Designing an antibody against a DUF4139 domain-containing protein

The target is a DUF4139 domain-containing protein, or possibly one domain of it, from Candidatus Hydrogenedentes bacterium ADurb.Bin179.

Target sequence: MRLTLGKAFDVVGDRTQDDYKALGPNSHESAFTIVVRNRKDTAIKVDVVEPMPGDWTVLEESSPHVKKDARTAIFTLDVPADGEVKLSYRVRVKS

Starting antibody Fv: VH: EVQLVQSGAEVKKPGASVKVSCKASGYTFTSFAMYWVRQAPGQGLEWIGEIYPRILYTNFNEKFKSRATLTVDTSTSTAYLELSSLRSEDTAVYYCARGLADHYWGQGTLVTVSS VL: DIQMTQSPSSLSASVGDRVTITCKASQNVYKSLAWFQQKPGKAPKGLIRSASTLLSGVPSRFSGSGSGTDFTLTISSLQPEDFATYYCQQEREEQRTFGQGTKVEIK

Here is the predicted structure of the unmutated complex.
Amino acid sequence: MRLTLGKAFDVVGDRTQDDYKALGPNSHESAFTIVVRNRKDTAIKVDVVEPMPGDWTVLEESSPHVKKDARTAIFTLDVPADGEVKLSYRVRVKS
Amino acid sequence: EVQLVQSGAEVKKPGASVKVSCKASGYTFTSFAMYWVRQAPGQGLEWIGEIYPRILYTNFNEKFKSRATLTVDTSTSTAYLELSSLRSEDTAVYYCARGLADHYWGQGTLVTVSS
Amino acid sequence: DIQMTQSPSSLSASVGDRVTITCKASQNVYKSLAWFQQKPGKAPKGLIRSASTLLSGVPSRFSGSGSGTDFTLTISSLQPEDFATYYCQQEREEQRTFGQGTKVEIK
Repeated sequence: MRLTLGKAFDVVGDRTQDDYKALGPNSHESAFTIVVRNRKDTAIKVDVVEPMPGDWTVLEESSPHVKKDARTAIFTLDVPADGEVKLSYRVRVKS
Repeated sequence: EVQLVQSGAEVKKPGASVKVSCKASGYTFTSFAMYWVRQAPGQGLEWIGEIYPRILYTNFNEKFKSRATLTVDTSTSTAYLELSSLRSEDTAVYYCARGLADHYWGQGTLVTVSS
Repeated sequence: DIQMTQSPSSLSASVGDRVTITCKASQNVYKSLAWFQQKPGKAPKGLIRSASTLLSGVPSRFSGSGSGTDFTLTISSLQPEDFATYYCQQEREEQRTFGQGTKVEIK
């Protein structure tokens, strides 16, 4: 079963910005942690769709992304039954 | 299953250079920064620098910036620290570490600088 | 550079004690603060990231709190394997600085 985060009642995500560093007037880095909780009794795949403004590069990621388009990255997580998984990533953006 | 395996101990004379390797396994090498930290005998931890293998970006402790070089070989999933113009106070255990979610550390490499 | 100051530099405690170690930053580091444990002759081991997030495999007796400049590592019930040196590290600035360490010794 494959779901998009936020489309199922019993699959919940908490998004936290861990860090922000201004590198210049048109450049910054941001780091995020998304905790995805699966309240179902079966393991699932969850797509986490993340907005990506400007010219972006993922510097670190605990799970791989695919570039959906110029402004969107998708991270796919395997979340065990009645479990949770943490996604962490750091992205550099130039506007 | 994540492992960081470092090269063996080194003995160097003042003024020489040393190159420590850190071979990574059990994860996608380019997905994580590699940090370098050292610890002189009986002392605390000192951050040397970091490298982001995906874009080859490096960042250094200013103390080491003129003498340290960080490189990677993505084909072998190996990171390298080279420290030049060695002094006796550079005697320390040198560690590589993977950051982000969980901090995994190599076993350490003792570098001894003596006449 | 952001200076990280740990208190105390060392402490003596018994098995079962509640142990509290503090770390103060000279500037706001938000929640970009990690805690590490190191036993003699061993590499450091990560305990906590982002001030309060427990890393995988770390016992639940460890907890972290704080934000900004004041941070605390707490061991709720000290165990024999917890006698070690503990370090905080700020990850906010590019000059990722460590505290000087806090040695926890058996009483």

Numbering runs sequentially along each chain and follows no antibody scheme. The site consists almost entirely of strands, including target Q17 to L23, T57 to E61 and S88 to R90, along with R92 and the loop residue S62. All structures and binding outcomes here are computed, and none comes from an experiment. Each design is compared with the reference, the best design so far.

Problem 1. Light-chain S32 only brushes target D18 and D19. Is the S32->H design a stronger binder?

Solution. No, it is predicted to be far weaker. It has no reliable bound arrangement, so contacts cannot explain the loss, though histidine may be too bulky here.

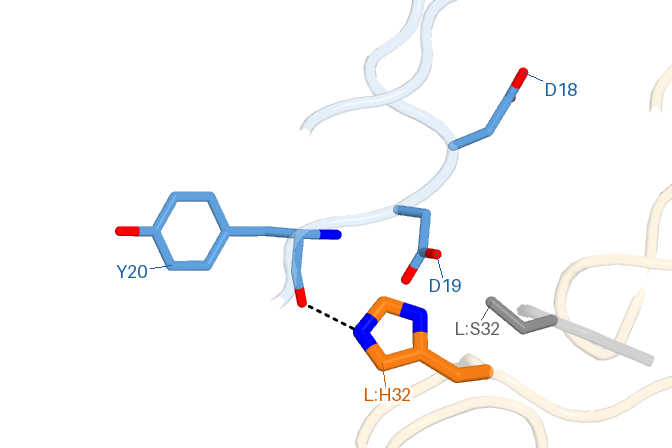
Light-chain S32->H beside target D18, D19 and Y20, with the old side chain gray, the new one orange and target residues blue. The close-ups each come from a single predicted structure, whose polar contacts are dashed; the description keeps to bonds found in a majority of the models.

Problem 2. Light-chain R92, in CDR-L3, lies against target Y20 and hydrogen-bonds to its backbone. What does R92->G mean for binding?

Solution. Predicted binding is greatly enhanced, and this design becomes the reference. Glycine makes little contact, but light-chain Y30 now rests on target Y20, and light-chain S32 hydrogen-bonds to that residue's backbone. Removing the long arginine probably lets CDR-L1 settle closer.

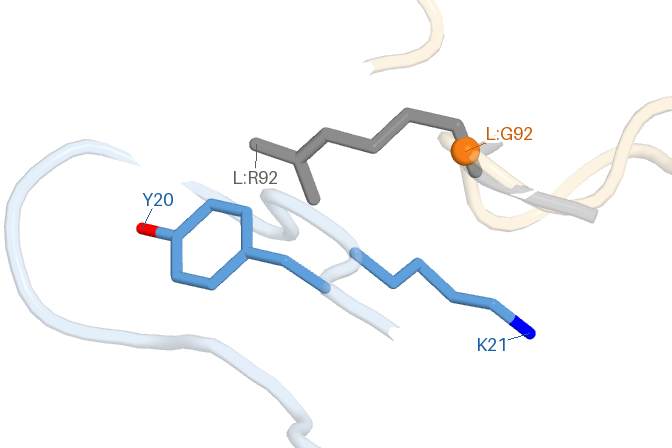
Light-chain R92->G near target Y20 and K21, with the old binder overlaid on the new pose.

Problem 3. Light-chain E91 now sits near target D19, another negative charge. Can I order E91->K without worrying about losing binding?

Solution. No, binding is expected to drop sharply, and no dependable pose emerges. Lysine might complement target D19, but nearby target K21 and R90 could repel it.

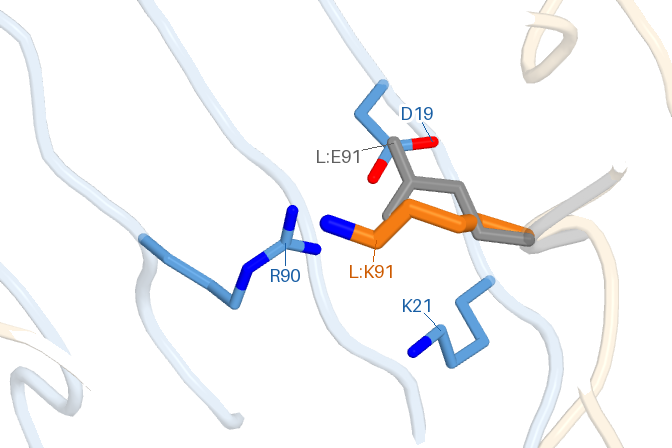
Light-chain E91->K overlaid on the earlier pose, with target D19, K21 and R90.

Problem 4. Heavy-chain I55, in CDR-H2, grazes target T57 and L59. Up, down or flat: how does I55->P affect binding?

Solution. Far down, in the prediction. The antibody cannot be placed with confidence, perhaps because proline's constrained backbone distorts the loop.

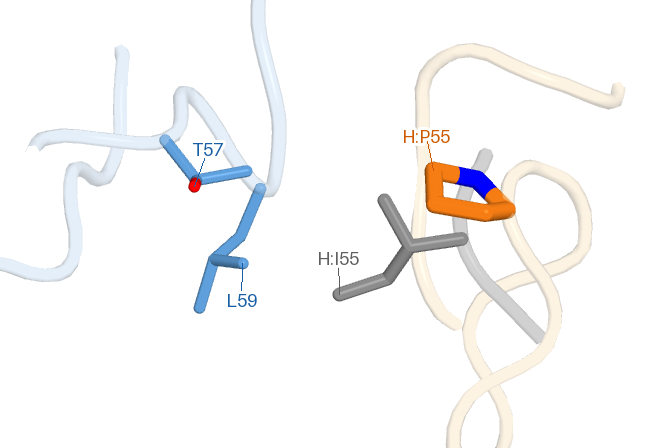
Heavy-chain I55->P overlaid on the earlier pose, with target T57 and L59.

Problem 5. Light-chain R96, in CDR-L3, lies near the similarly charged target K21 and R90. Does R96->E make a stronger binder?

Solution. Yes, it is predicted to be stronger, and it becomes the reference. The glutamate forms a salt bridge with target K21, plausibly turning repulsion into attraction. Light-chain K31 also gains a hydrogen bond to the target Q17 backbone, and light-chain S50 to target D19.

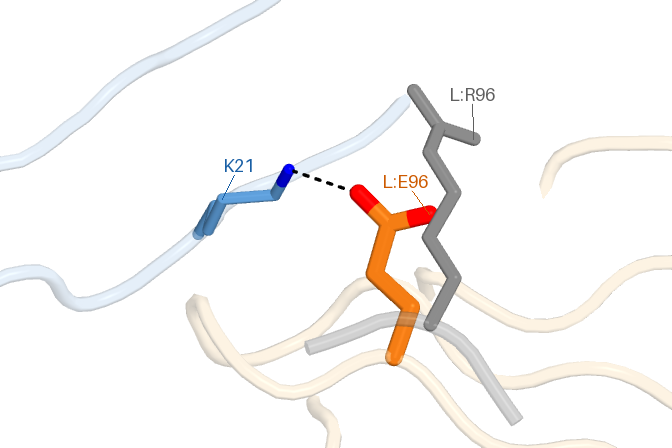
Light-chain R96->E beside target K21.

Problem 6. Light-chain Y30, in CDR-L1, rests against target Y20 and A22. What is the binding consequence of Y30->E?

Solution. Modelled binding is greatly reduced. Glutamate only skims target Q17 and Y20, and the new hydrogen bonds from light-chain K31 and S50 disappear. The aromatic ring likely supplies packing that a flexible acid cannot.

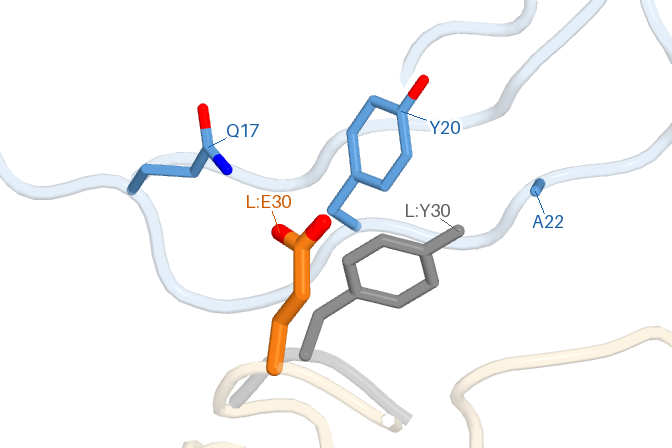
Light-chain Y30->E with target Q17, Y20 and A22.

Problem 7. Heavy-chain R54, in CDR-H2, lies against target E61 and forms a salt bridge with it. Can I order R54->Q and expect to keep binding?

Solution. No, predicted binding falls steeply. There is no trustworthy pose to inspect, but neutral glutamine cannot form a salt bridge, which suggests the charge matters.

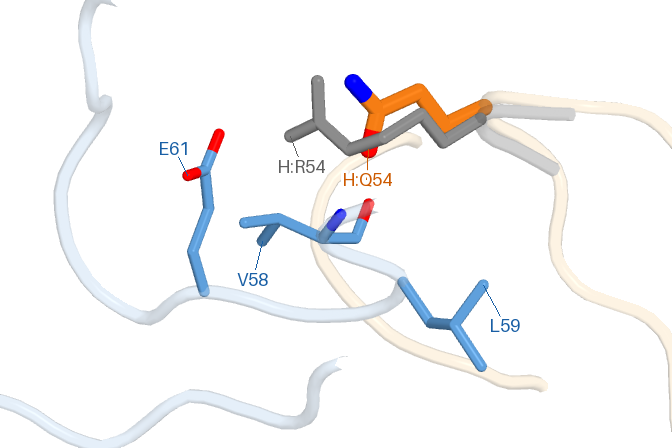
Heavy-chain R54->Q overlaid on the earlier pose, with target V58, L59 and E61.

Problem 8. Light-chain E94, in CDR-L3, leans on target L23. Does E94->V send binding up, down or leave it flat?

Solution. Down, as computed. Valine still meets target L23 and the heavy chain gains some packing, while light-chain K31 loses its hydrogen bond to target Q17. These mixed changes do not clearly explain the decline.

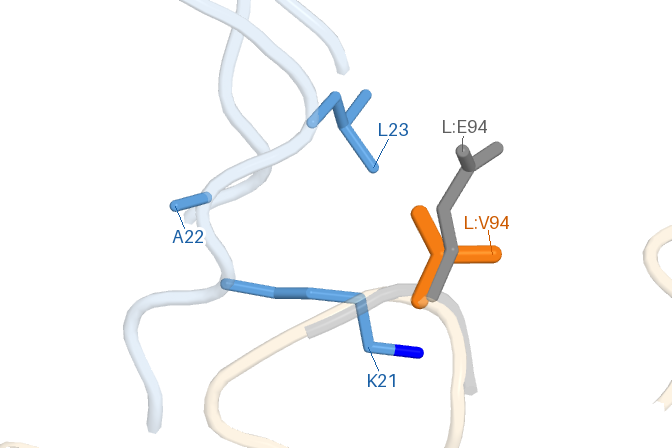
Light-chain E94->V with target K21, A22 and L23.

Problem 9. Heavy-chain L100, in CDR-H3, nestles against target E60, E61, S88 and Y89. Is L100->F a stronger binder?

Solution. No, it is predicted to bind about as well, so leucine stays. The ring trades target E61 for R90, while heavy-chain F32 and A33 lose packing against target S62 and E60, respectively. Gains and losses may cancel.

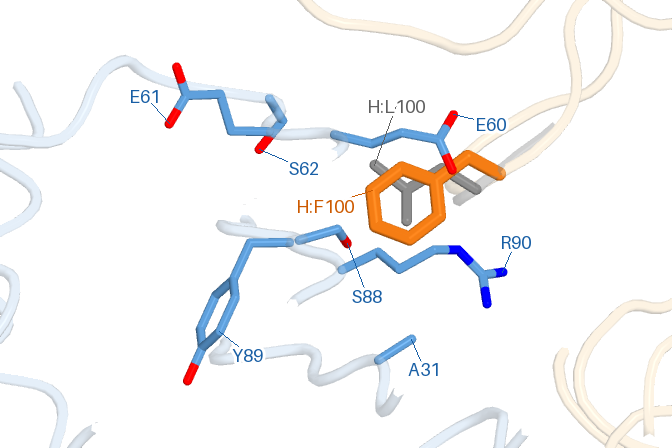
Heavy-chain L100->F with target E60, E61, S88, Y89 and R90.

Problem 10. Heavy-chain Y57, in CDR-H2, sits against target R92. How would you summarise the effect of Y57->W?

Solution. Much reduced binding is predicted. Tryptophan touches target T57, L59 and R92, but heavy-chain R54 loses its salt bridge to target E61, and heavy-chain I55 its packing against target L59. The larger ring seems to displace its neighbours.

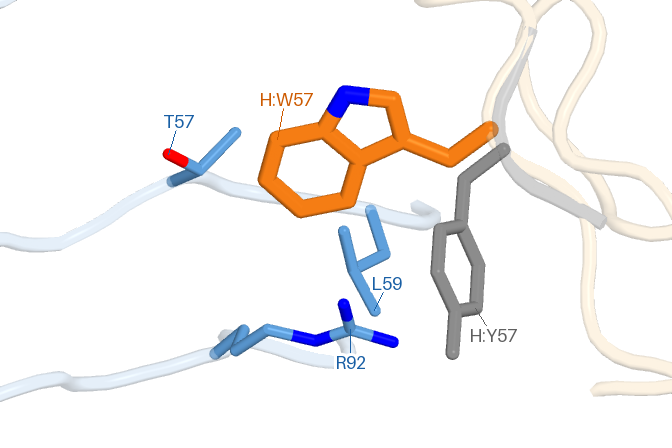
Heavy-chain Y57->W with target T57, L59 and R92.

Problem 11. Heavy-chain F32, in CDR-H1, covers target S62. Can I order F32->L without risking binding?

Solution. No, a large drop is expected. Leucine scarcely reaches target E60 and E61, and heavy-chain S31 and light-chain Y30 and K31 lose contacts too. The ring may help seat the whole antibody.

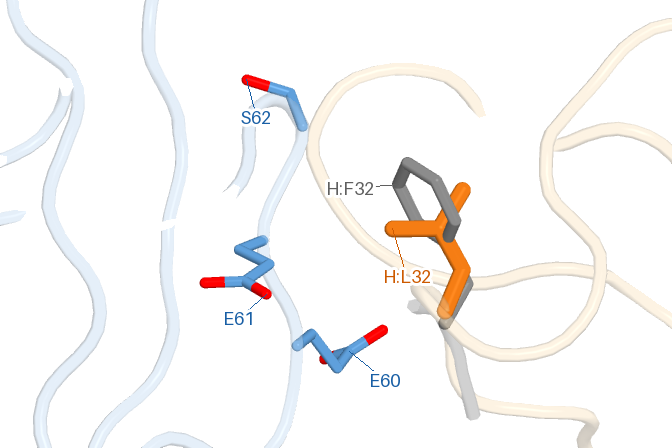
Heavy-chain F32->L with target E60, E61 and S62.

Problem 12. Light-chain S50, in CDR-L2, touches target D18 and hydrogen-bonds to D19, while light-chain E94 meets target L23. Up, down or flat for S50->H/E94->W?

Solution. Predicted binding goes far down, with no reliable pose. Either larger side chain might crowd the interface, but neither mutation is tested alone.

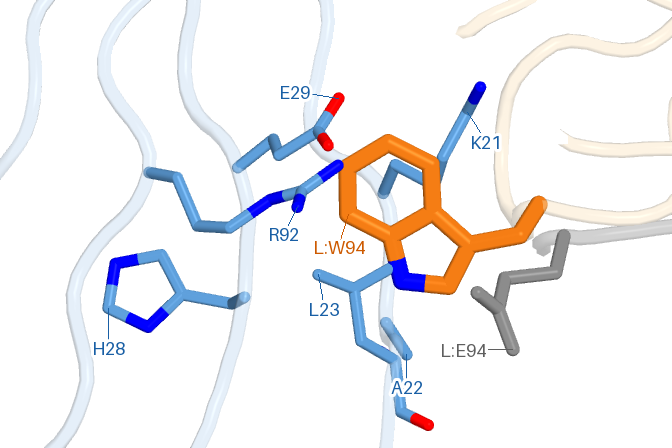
Light-chain E94->W overlaid on the earlier pose, with target K21, A22, L23, H28, E29 and R92.

Problem 13. Heavy-chain I55 rests on target L59. Light-chain E91 forms a salt bridge with target R90 but remains near the acidic D19. Does heavy-chain I55->L/light-chain E91->T bind more strongly?

Solution. Yes, modelled binding is stronger, and both mutations enter the reference. Leucine keeps the contact with target L59, and threonine hydrogen-bonds to target D19. Light-chain S32 replaces S50 as another hydrogen-bond partner of that aspartate, and heavy-chain Y57 reaches target L59. Relief of charge repulsion is a plausible reason, though neither mutation can be credited separately.

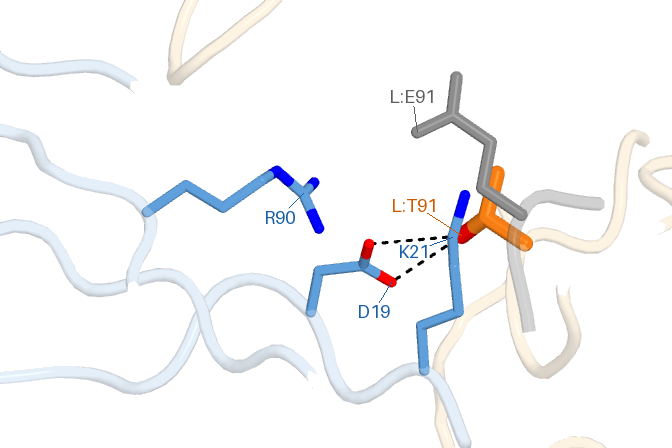
Light-chain E91->T with target D19, K21 and R90.

Problem 14. Heavy-chain L55 lies against target L59. What does L55->V do to binding?

Solution. Predicted binding is essentially unaltered, and the reference stands. The shorter valine only brushes target T57, V58 and L59, while heavy-chain R54 gains packing against target E61. Close contact at this position appears dispensable.

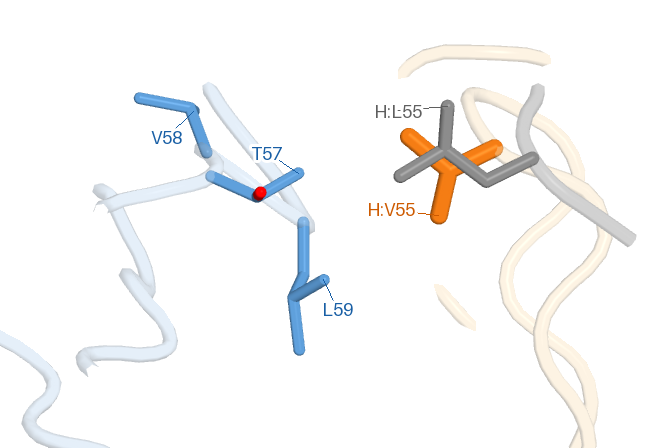
Heavy-chain L55->V with target T57, V58 and L59.

Problem 15. Heavy-chain S31, in CDR-H1, hydrogen-bonds to target E61, backbone to backbone. Can I order S31->R without worrying about binding?

Solution. Yes, binding is expected to hold steady, though the reference keeps serine. Arginine retains that bond, touches target E61 and P64, and hydrogen-bonds to the target S62 backbone. Heavy-chain R54 loses its salt bridge, which may offset these gains.

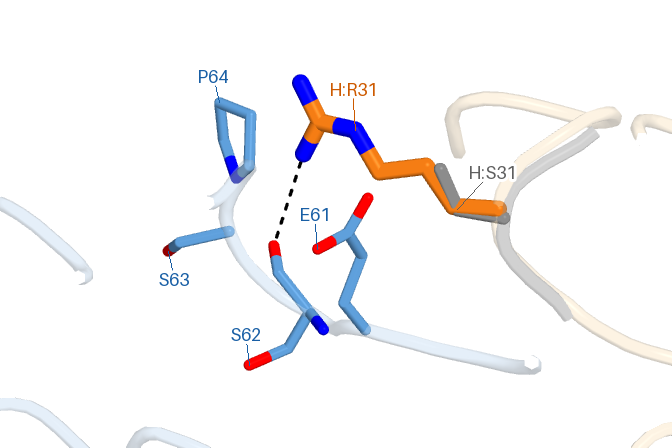
Heavy-chain S31->R with target E61, S62, S63 and P64.

Problem 16. Light-chain E93, in CDR-L3, has only glancing contact with target K21 and A22. Up, down or flat for E93->Q?

Solution. Flat, by prediction, so the reference is unchanged. Glutamine makes the same faint contacts, suggesting that this charge matters little.

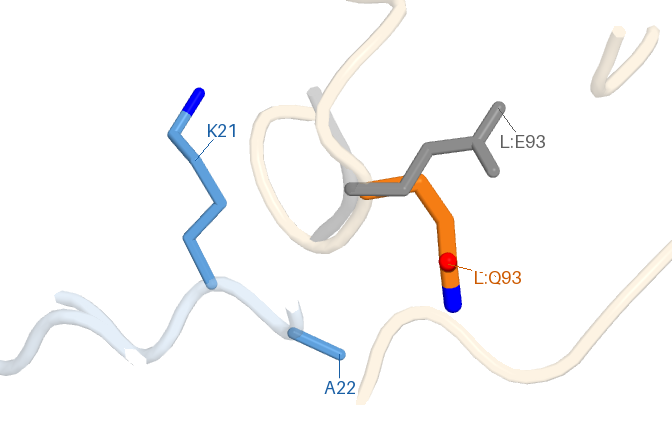
Light-chain E93->Q with target K21 and A22.

The best design overall is design 13, carrying heavy-chain I55->L and light-chain E91->T/R92->G/R96->E. It has a confidently modelled interface and is predicted to bind far better than the start.

Final sequence: VH: EVQLVQSGAEVKKPGASVKVSCKASGYTFTSFAMYWVRQAPGQGLEWIGEIYPRLLYTNFNEKFKSRATLTVDTSTSTAYLELSSLRSEDTAVYYCARGLADHYWGQGTLVTVSS VL: DIQMTQSPSSLSASVGDRVTITCKASQNVYKSLAWFQQKPGKAPKGLIRSASTLLSGVPSRFSGSGSGTDFTLTISSLQPEDFATYYCQQTGEEQETFGQGTKVEIK

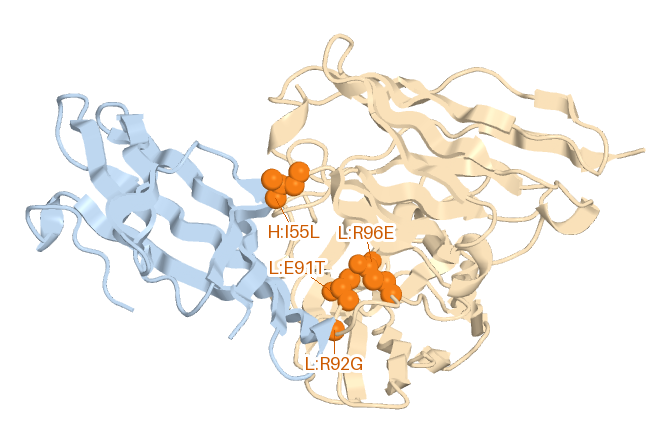
The final complex, with the target pale blue, the binder pale orange and side chains that differ from the start as orange spheres.

Along target Q17 to L23, the predictions favor a close-fitting light chain with complementary charges. That means aromatic light-chain Y30 against target Y20 and A22, small polar light-chain S32 and T91 at target D19, and glycine at light-chain 92. Acidic light-chain E96 and heavy-chain E50 pair with target K21, and basic light-chain R49 with target D18.

Around target L59 to S62, they favor positive heavy-chain R54 for target E61, aromatic heavy-chain F32 and Y57, and hydrophobic side chains at heavy-chain 55 and 100, where size has some latitude. They disfavor proline at heavy-chain 55, tryptophan at heavy-chain 57, histidine at light-chain 32, valine at light-chain 94, and long basic side chains at light-chain 91, 92 or 96. Added bulk brings no predicted benefit when it costs neighbouring residues their contacts.